# A nanobody against a putative RNA polymerase sigma factor

The target was a putative RNA polymerase sigma factor from the Terrabacteria group, or possibly one domain of it.

Target sequence: MDIEHLVSKAKLGDKNSLEMILKEFTPTIIKLSSCVYLSSYNMEDLIQEGYLYLFNIIKKYNPKKSKFKTYANISLKNNYNYLIRQNVKYHGELSYNKEINLDKDEMNYFLKDNFNIEDIFIKKALYKSLKSLDKKEFNILIHYYFKDGSLKDFSIKNNMSYYNCIKLKNTALYNLKEKFERVV

Starting nanobody: QVQLVESGGGLVQAGGSLRLSCAASGFTLISNNAAWYRQAPGKEREWVAAITGYESNQRYADSVKGRFTISRDNAKNTVYLQMNSLKPEDTAVYYCNVLDLKSLVPPEFYWGQGTQVTVSA

Modelled complex:
Amino acid sequence: MDIEHLVSKAKLGDKNSLEMILKEFTPTIIKLSSCVYLSSYNMEDLIQEGYLYLFNIIKKYNPKKSKFKTYANISLKNNYNYLIRQNVKYHGELSYNKEINLDKDEMNYFLKDNFNIEDIFIKKALYKSLKSLDKKEFNILIHYYFKDGSLKDFSIKNNMSYYNCIKLKNTALYNLKEKFERVV
Amino acid sequence: QVQLVESGGGLVQAGGSLRLSCAASGFTLISNNAAWYRQAPGKEREWVAAITGYESNQRYADSVKGRFTISRDNAKNTVYLQMNSLKPEDTAVYYCNVLDLKSLVPPEFYWGQGTQVTVSA
């Protein structure tokens, strides 16, 4: 079904056309949501935000100015960036939060990439679980697994015995597993 | 299995107030994202207010900000929309919506049957 036709019918109140538009843009909304790391929003919340944005996008769309797919992709990105800016100002000090700085052509390429949506949810759940650990536990796991740092380097930087670093890492993994199982 | 029932609509004079209710059965609203939408005849469905599941963050469309309040009562498994300072342009069928991601993807939208709100000049 032509997306331009669906939008014109949805603007006249056709429920089926609206639902088809929502389905068409669900992968875009999920992919953009996956780029947002805010402590007050889980993945479901971010996906709902995307649908709210899409409703407004349909309302404001002018077919004389652009194609709907191009307009919606850019507008969705801009709305998620706005959400990031508002919440980083008050909530976010996270190194993983960065705005999506893609132009029109880069957005089209970005959205065409295949990705496993289950992996996105798992990564979001893992991040949430990591952030809930004690600071020392978080730091050693990030150092060892994400930054490819050695436990020897960690022991020197943190004035710890190598044995105690092994113990801390194992405790952190156990606590991470417990917290992750509660989230998923 | 999931059922949403809206209530509280009616006829009201401009400047008046109504409180809409959305009662859920077959699942719990506590952790779910919920929203109110509206649709006038021959017009598109538009969102009005939303409340997130995790921390109950509230969002409002510009057209209703300051006049409408969304809330949730966990004990009654119910979501409310308090509508104050009603205007004729608020006339519409109001729908409750819940977003369910239990199966991860695709998301499921649950809609109620709607409740009519008519605001006379």
């Amino acid at each position: 079904m032509d997306i331009e036709h669906l939008v014109s019918k949805a603007k006249l109140g056709d429920k089926n056309s609206l639902e088809m538009i929502l389905k068409e843009f669900t992968p875009t909304i999920i992919k953009l949501s996956s780029c947002v790391y805010l402590s007050s929003y889980n993945m479901e919340d971010l996906i709902q935000e995307g649908y709210l944005y899409l409703f407004n996008i349909i309302k404001k769309y002018n077919p004389k100015k652009s194609k709907f797919k191009t307009y919606a992709n850019i507008s969705l990105k801009n709305n998620y960036n706005y959400l990031i800016r508002q919440n980083v100002k008050y909530h976010g000090e996270l190194s993983y939060n960065k705005e999506i700085n893609l132009d029109k052509d880069e957005m089209n390429y970005f959205l065409k990439d295949n990705f496993n949506i289950e992996d996105i949810f798992i990564k979001k759940a893992l991040y949430k679980s990591l952030k809930s650990l004690d600071k020392k536990e978080f730091n050693i796991l990030i150092h060892y697994y994400f930054k490819d740092g050695s436990l020897k380097d960690f022991s020197i930087k943190n004035n710890m015995s190598y044995y105690n670093c092994i113990k801390l890492k194992n405790t952190a993994l156990y606590n991470l597993k417990e917290k992750f199982e509660r989230v998923v | 299995q999931v059922q949403l029932v809206e209530s509280g609509g009616g006829l009201v004079q401009a400047g008046g107030s109504l409180r809409l209710s959305c009662a859920a059965s077959g699942f719990t609203l506590i952790s779910n994202n919920a929203a109110w939408y509206r649709q006038a005849p021959g017009k598109e469905r538009e969102w009005v207010a939303a409340i997130t599941g995790y921390e109950s963050n509230q969002r409002y469309a510009d057209s209703v900000k300051g006049r409408f309040t969304i809330s949730r009562d966990n004990a009654k498994n119910t979501v409310y929309l308090q509508m104050n300072s009603l205007k004729p342009e608020d006339t519409a069928v109001y729908y409750c919506n819940v977003l369910d991601l239990k199966s991860l993807v695709p998301p499921e939208f649950y809609w109620g049957q709607g409740t009519q709100v008519t605001v006379s000049a």

Residues are numbered sequentially along each chain, not by an antibody scheme. Every structure and binding outcome here was predicted, with no experimental measurement behind it.

The nanobody started out lying across a mostly helical surface. Its CDR1 and CDR2 loops met a polar patch comprising the target's Ser40, Asp45, Gln48 and Glu49. CDR3 covered more hydrophobic ground around target Leu22, Ile47, Tyr51 and Phe121, while the framework reached target Leu52 and Phe55. Each trial mutated the baseline, meaning the best design so far, and was judged against it.

## The polar patch and the CDR3 base

Trial 1 paired E55S in CDR2 with F109L in CDR3, and predicted affinity fell sharply. Binder Glu55 had rested against target Ser40, and binder Phe109 against target Leu22 and Tyr51. The variant could not be placed reliably, leaving no new contacts to explain the loss.

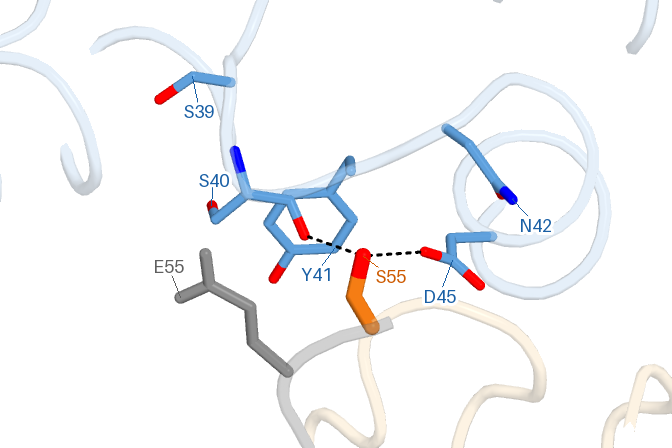
E55S near target Ser40 and Asp45, with the old side chain gray, the new one orange and target residues blue. In every panel, a dashed line is a polar contact in that particular model; the text follows the consensus of the predictions, so the two can differ.

Trial 2 combined E55S with N33A in CDR1 and gave a predicted gain. The binder's Ala33 gave up asparagine's hydrogen bonds to target Asp45 and Gln48 but still touched Gln48. In a shifted pose, binder Ser55 hydrogen-bonded to Asp45 through both backbone and side chain. A small hydroxyl plausibly suited that acidic neighbor better than glutamate had, although neither mutation was tested alone. Both entered the baseline.

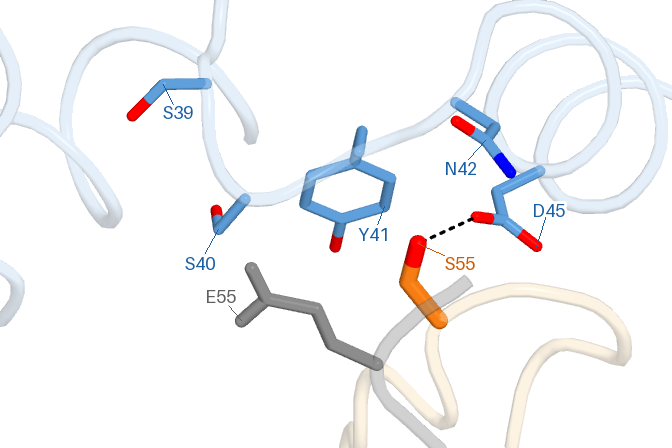
E55S beside the target's Ser40, Tyr41 and Asp45.

## CDR3 along the helices

Trial 3, L99I with E108D, was inferior by the score. Binder Leu99 had lain against target Gln48, Tyr51 and Leu52; isoleucine traded Gln48 for Phe55. Binder Glu108 had sat near the like-charged target Glu19, whereas aspartate found no lasting partner. The pose moved, and hydrogen bonds from the binder's Tyr37, Thr52 and Asn57 disappeared. Isoleucine's branching near the backbone may have fitted less well.

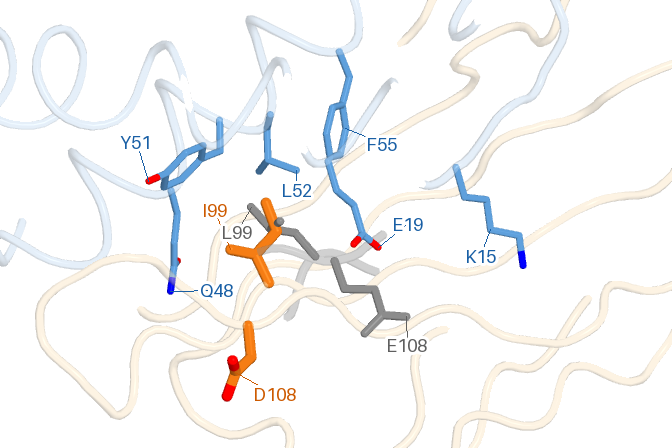
L99I and E108D with target Glu19, Gln48, Tyr51, Leu52 and Phe55.

Trial 4 introduced V105Y and P106L, which together were predicted to boost binding. Binder Val105 had lacked a stable contact, but tyrosine reached target Thr26 and Ile30. Binder Pro106 had touched target Glu19, while leucine only grazed target Lys23. Nearby, binder Leu104 gained contact with target Ile47 and a backbone hydrogen bond to target Tyr51. The larger ring probably covered otherwise unused surface, though the loss of proline could also have reshaped the loop. Both mutations were kept.

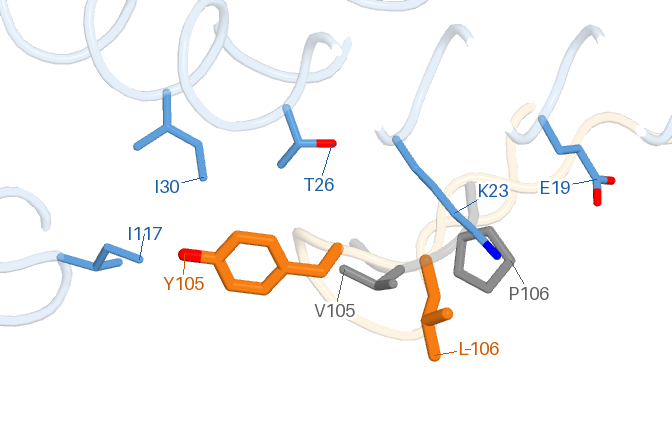
V105Y and P106L with target Glu19, Lys23, Thr26 and Ile30.

## CDR2 and the CDR3 tip

In trial 5, N57Y and Y105L brought a large predicted loss. Binder Asn57 had hydrogen-bonded to the backbone of target Ser40; tyrosine kept only the contact with target Tyr41. Binder Leu105 touched target Ile117 instead of Thr26 and Ile30. Either the missing bond or the missing ring could have been responsible.

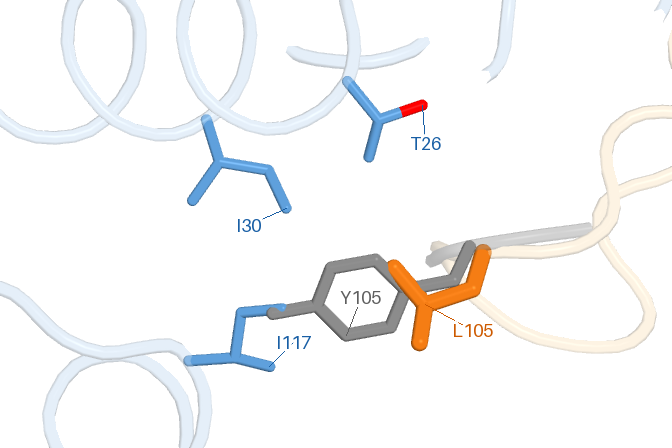
Y105L among target Thr26, Ile30 and Ile117.

Trial 6 put T52L alongside Y105L and was far less likely to bind, by the model. Binder Thr52 had hydrogen-bonded to target Asp45. Leucine, lacking a hydroxyl, merely leaned on target Tyr41, Asp45 and Gln48, and the pose shifted. Binder Leu105 again left target Thr26 and Ile30 for Ile117. The repetition cast suspicion on Y105L without isolating it.

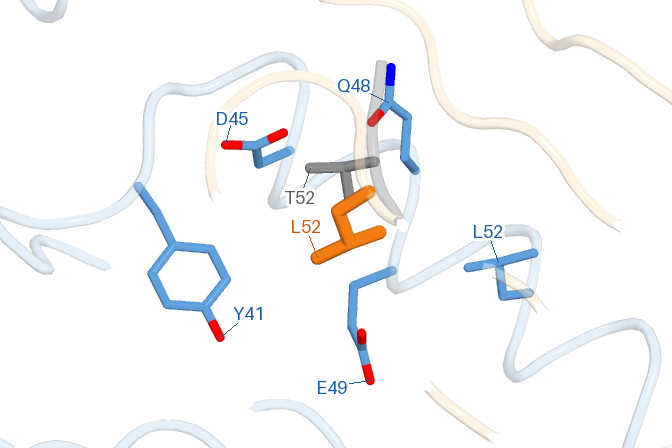
T52L near target Tyr41, Asp45, Gln48 and Glu49.

## Along the helical face

With R59V and F109P in trial 7, predicted affinity dropped steeply. Binder Arg59 had reached target Tyr82 and Leu83, and binder Phe109 had covered target Leu22, Leu52 and Phe55. No dependable pose emerged. Valine may have been too short, or proline may have distorted the CDR3 base.

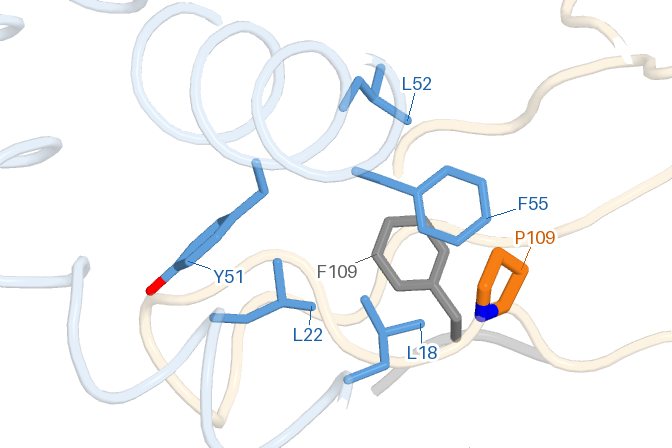
F109P laid onto the baseline pose, near target Leu22, Leu52 and Phe55.

Trial 8 tested Y54R with L106F, and the pair was predicted to diminish binding. Binder Tyr54 had lain against target Asn42 and Glu44, with its backbone bonded to target Asp45. Arginine only brushed these residues, despite its complementary charge. At binder position 106, phenylalanine skimmed target Lys23 much as leucine had. The contacts suggested that tyrosine's flat ring offered more here than a flexible positive side chain.

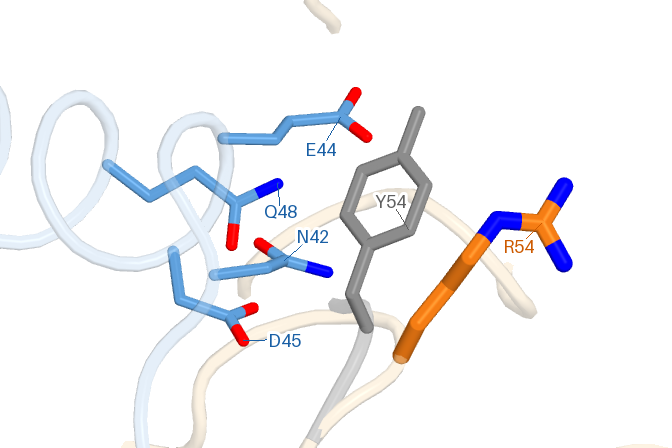
Y54R beside target Asn42, Glu44 and Asp45.

## Around Asp45 and Gln48 of the target

G53A and E108K, in trial 9, proved markedly inferior by the score. Binder Ala53 kept glycine's backbone hydrogen bond to target Gln48 and added one to target Asp45. Binder Lys108 removed the like-charge pairing with target Glu19 but scarcely reached it. Elsewhere, binder Leu99 lost target Leu52, and binder Tyr105 lost target Ile30. The contacts at the mutated positions did not explain so large a drop.

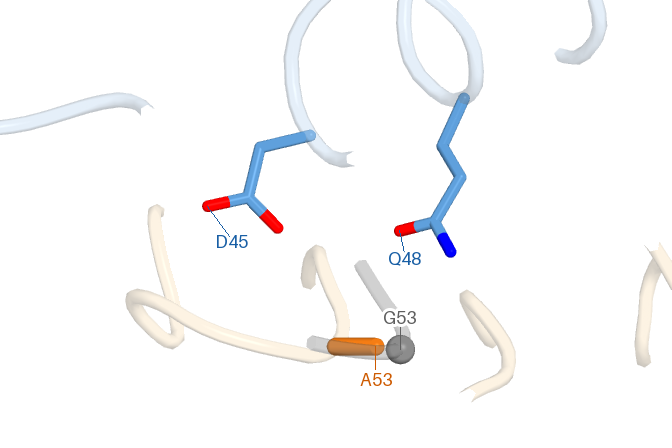
G53A next to target Asp45 and Gln48.

Trial 10 made S31D and G53E, and the result was a heavy predicted loss. Binder Ser31 and Gly53 had both bonded to target Gln48 through their backbones. The model could not settle on a pose for the variant. New carboxylates near the target's Glu44 and Asp45 may have been repelled, and position 53 may have had little room.

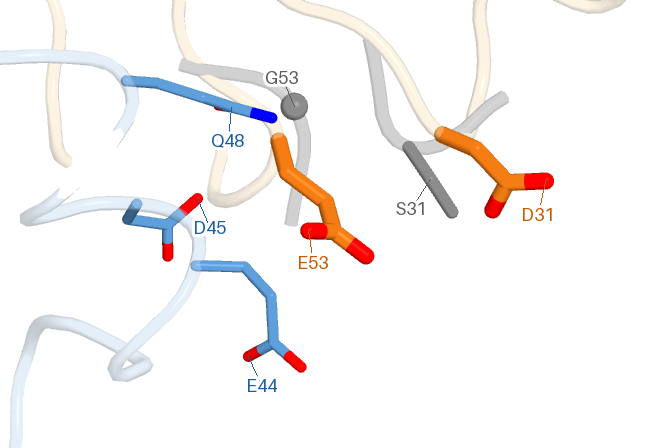
S31D and G53E laid onto the baseline pose, near target Glu44, Asp45 and Gln48.

Trial 11, S55H with E108H, was predicted to diminish binding severely. Binder Ser55 had hydrogen-bonded to target Asp45 and the target Ser40 backbone, while binder Glu108 had sat near target Glu19. The variant's placement was uncertain, but histidine may have been too bulky for serine's niche.

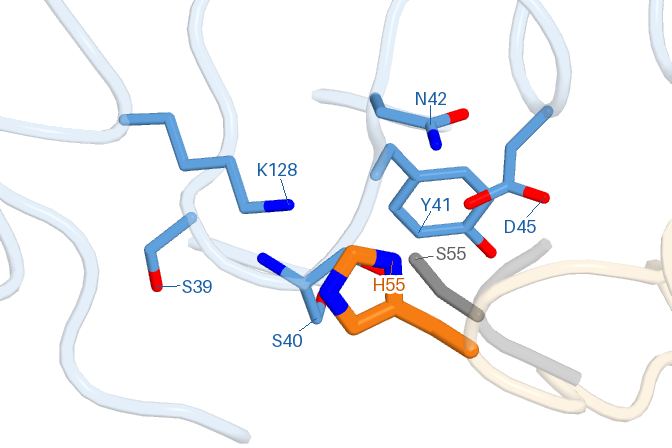
S55H near target Ser40, Asn42 and Asp45.

After G53D and F109S in trial 12, the nanobody was much less likely to bind, by the model. Again there was no trustworthy pose. Aspartate put a negative charge where binder Gly53 had met target Gln48, close to target Asp45. Serine removed the ring that had covered target Leu22, Leu52 and Phe55. Either change could account for the result.

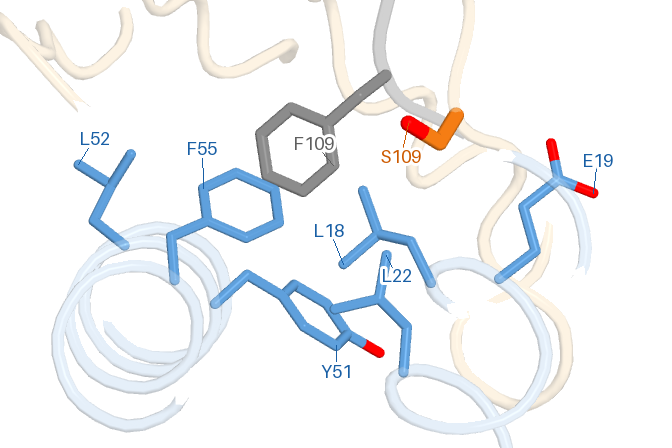
F109S near target Leu22, Leu52 and Phe55.

Trial 13 joined T52L to S55G, and predicted affinity fell a long way. Binder Leu52 touched target Tyr41 and Asp45 without threonine's hydrogen bond. Binder Gly55 kept none of serine's bonds to target Ser40 and Asp45. Removing both hydroxyls probably left the Asp45 carboxylate poorly satisfied.

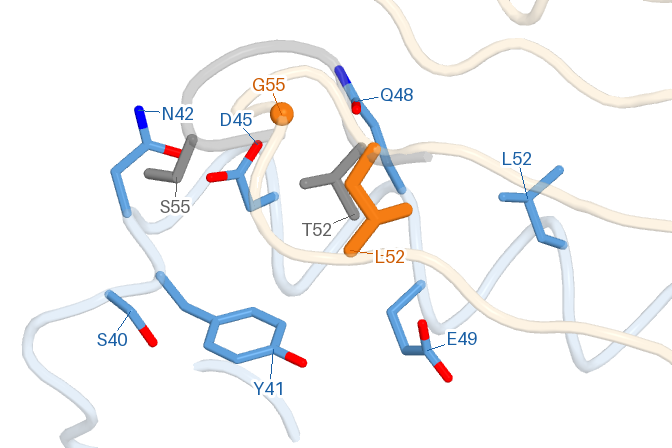
T52L and S55G around target Ser40, Tyr41 and Asp45.

## The CDR3 tip and base

Trial 14 combined L104G with E108S and was superior by the score. Binder Leu104 had contacted target Ile47 and Phe121, with a backbone bond to target Tyr51; glycine only skimmed target Thr26 and Ile30. Binder Tyr105 left Thr26 and took over leucine's contacts and backbone bond, while binder Leu101 gained target Ile47 and Gln48. Binder Ser108 lay loosely beside target Glu19 without repelling it. Glycine may have let the loop reseat its tyrosine. Relief of repulsion may have helped too, though other replacements of Glu108 had accompanied predicted losses. Both mutations joined the baseline.

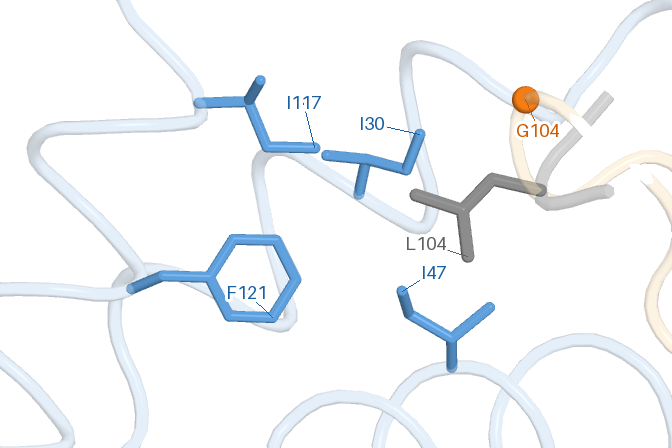
L104G with target Ile30, Ile47, Ile117 and Phe121.

Trial 15, S31G with F109L, left predicted affinity essentially unchanged, so the baseline stood. Binder Gly31 preserved the backbone bond to target Gln48, which needed no side chain. Binder Leu109 kept target Leu22 and exchanged target Phe55 for Leu18, although hydrogen bonds from the binder's Tyr37, Thr52 and Asn57 were lost. Given trial 1, tolerance of this leucine apparently depended on the surrounding design.

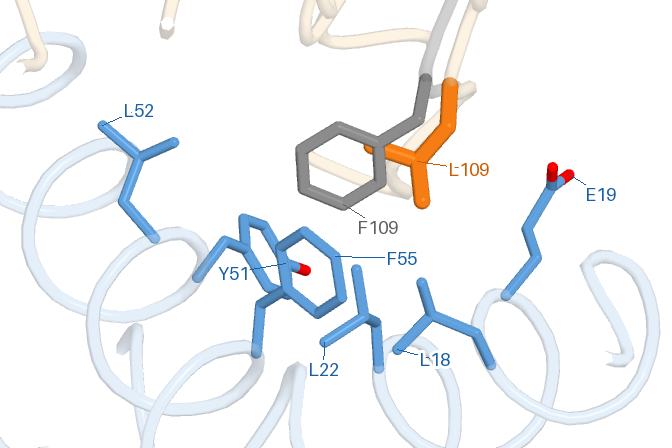
F109L near target Leu18, Leu22 and Phe55.

## What the target wants from a binder

The best design came from trial 14 and carried N33A, E55S, L104G, V105Y, P106L and E108S. It was far superior to the start by the score, and its interface was modelled with confidence.

Final nanobody: QVQLVESGGGLVQAGGSLRLSCAASGFTLISNAAAWYRQAPGKEREWVAAITGYSSNQRYADSVKGRFTISRDNAKNTVYLQMNSLKPEDTAVYYCNVLDLKSGYLPSFYWGQGTQVTVSA

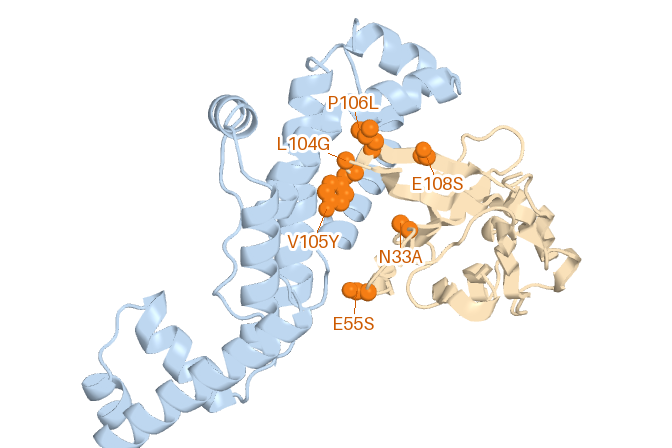
The final complex, with the target pale blue, the binder pale orange and the side chains that differ from the start as orange spheres.

Because mutations came in pairs, preferences at single positions remained inferences. At the target's Ser40, Asp45 and Gln48, the predictions favored compact, uncharged binder residues: hydroxyls at Thr52 and Ser55, an amide at Asn57, and Gly53 bonding through its backbone. Beside them, binder Tyr54 covered target Asn42 and Glu44, and binder Arg59 formed a salt bridge with target Glu49.

On the hydrophobic face, the predictions favored binder Leu99 and Leu101 against target Tyr51, and an aromatic Tyr105, following a flexible Gly104, against target Ile30, Ile47, Ile117 and Phe121. Binder position 109 suited a sizeable hydrophobic side chain against target Leu22, most consistently phenylalanine, while a small neutral serine at 108 suited the vicinity of target Glu19.

The changes to avoid, going by the predicted losses they accompanied, were any side chain at binder position 53, added acids near target Asp45, removal of the CDR2 hydroxyls, leucine in place of Tyr105, and proline or serine at 109.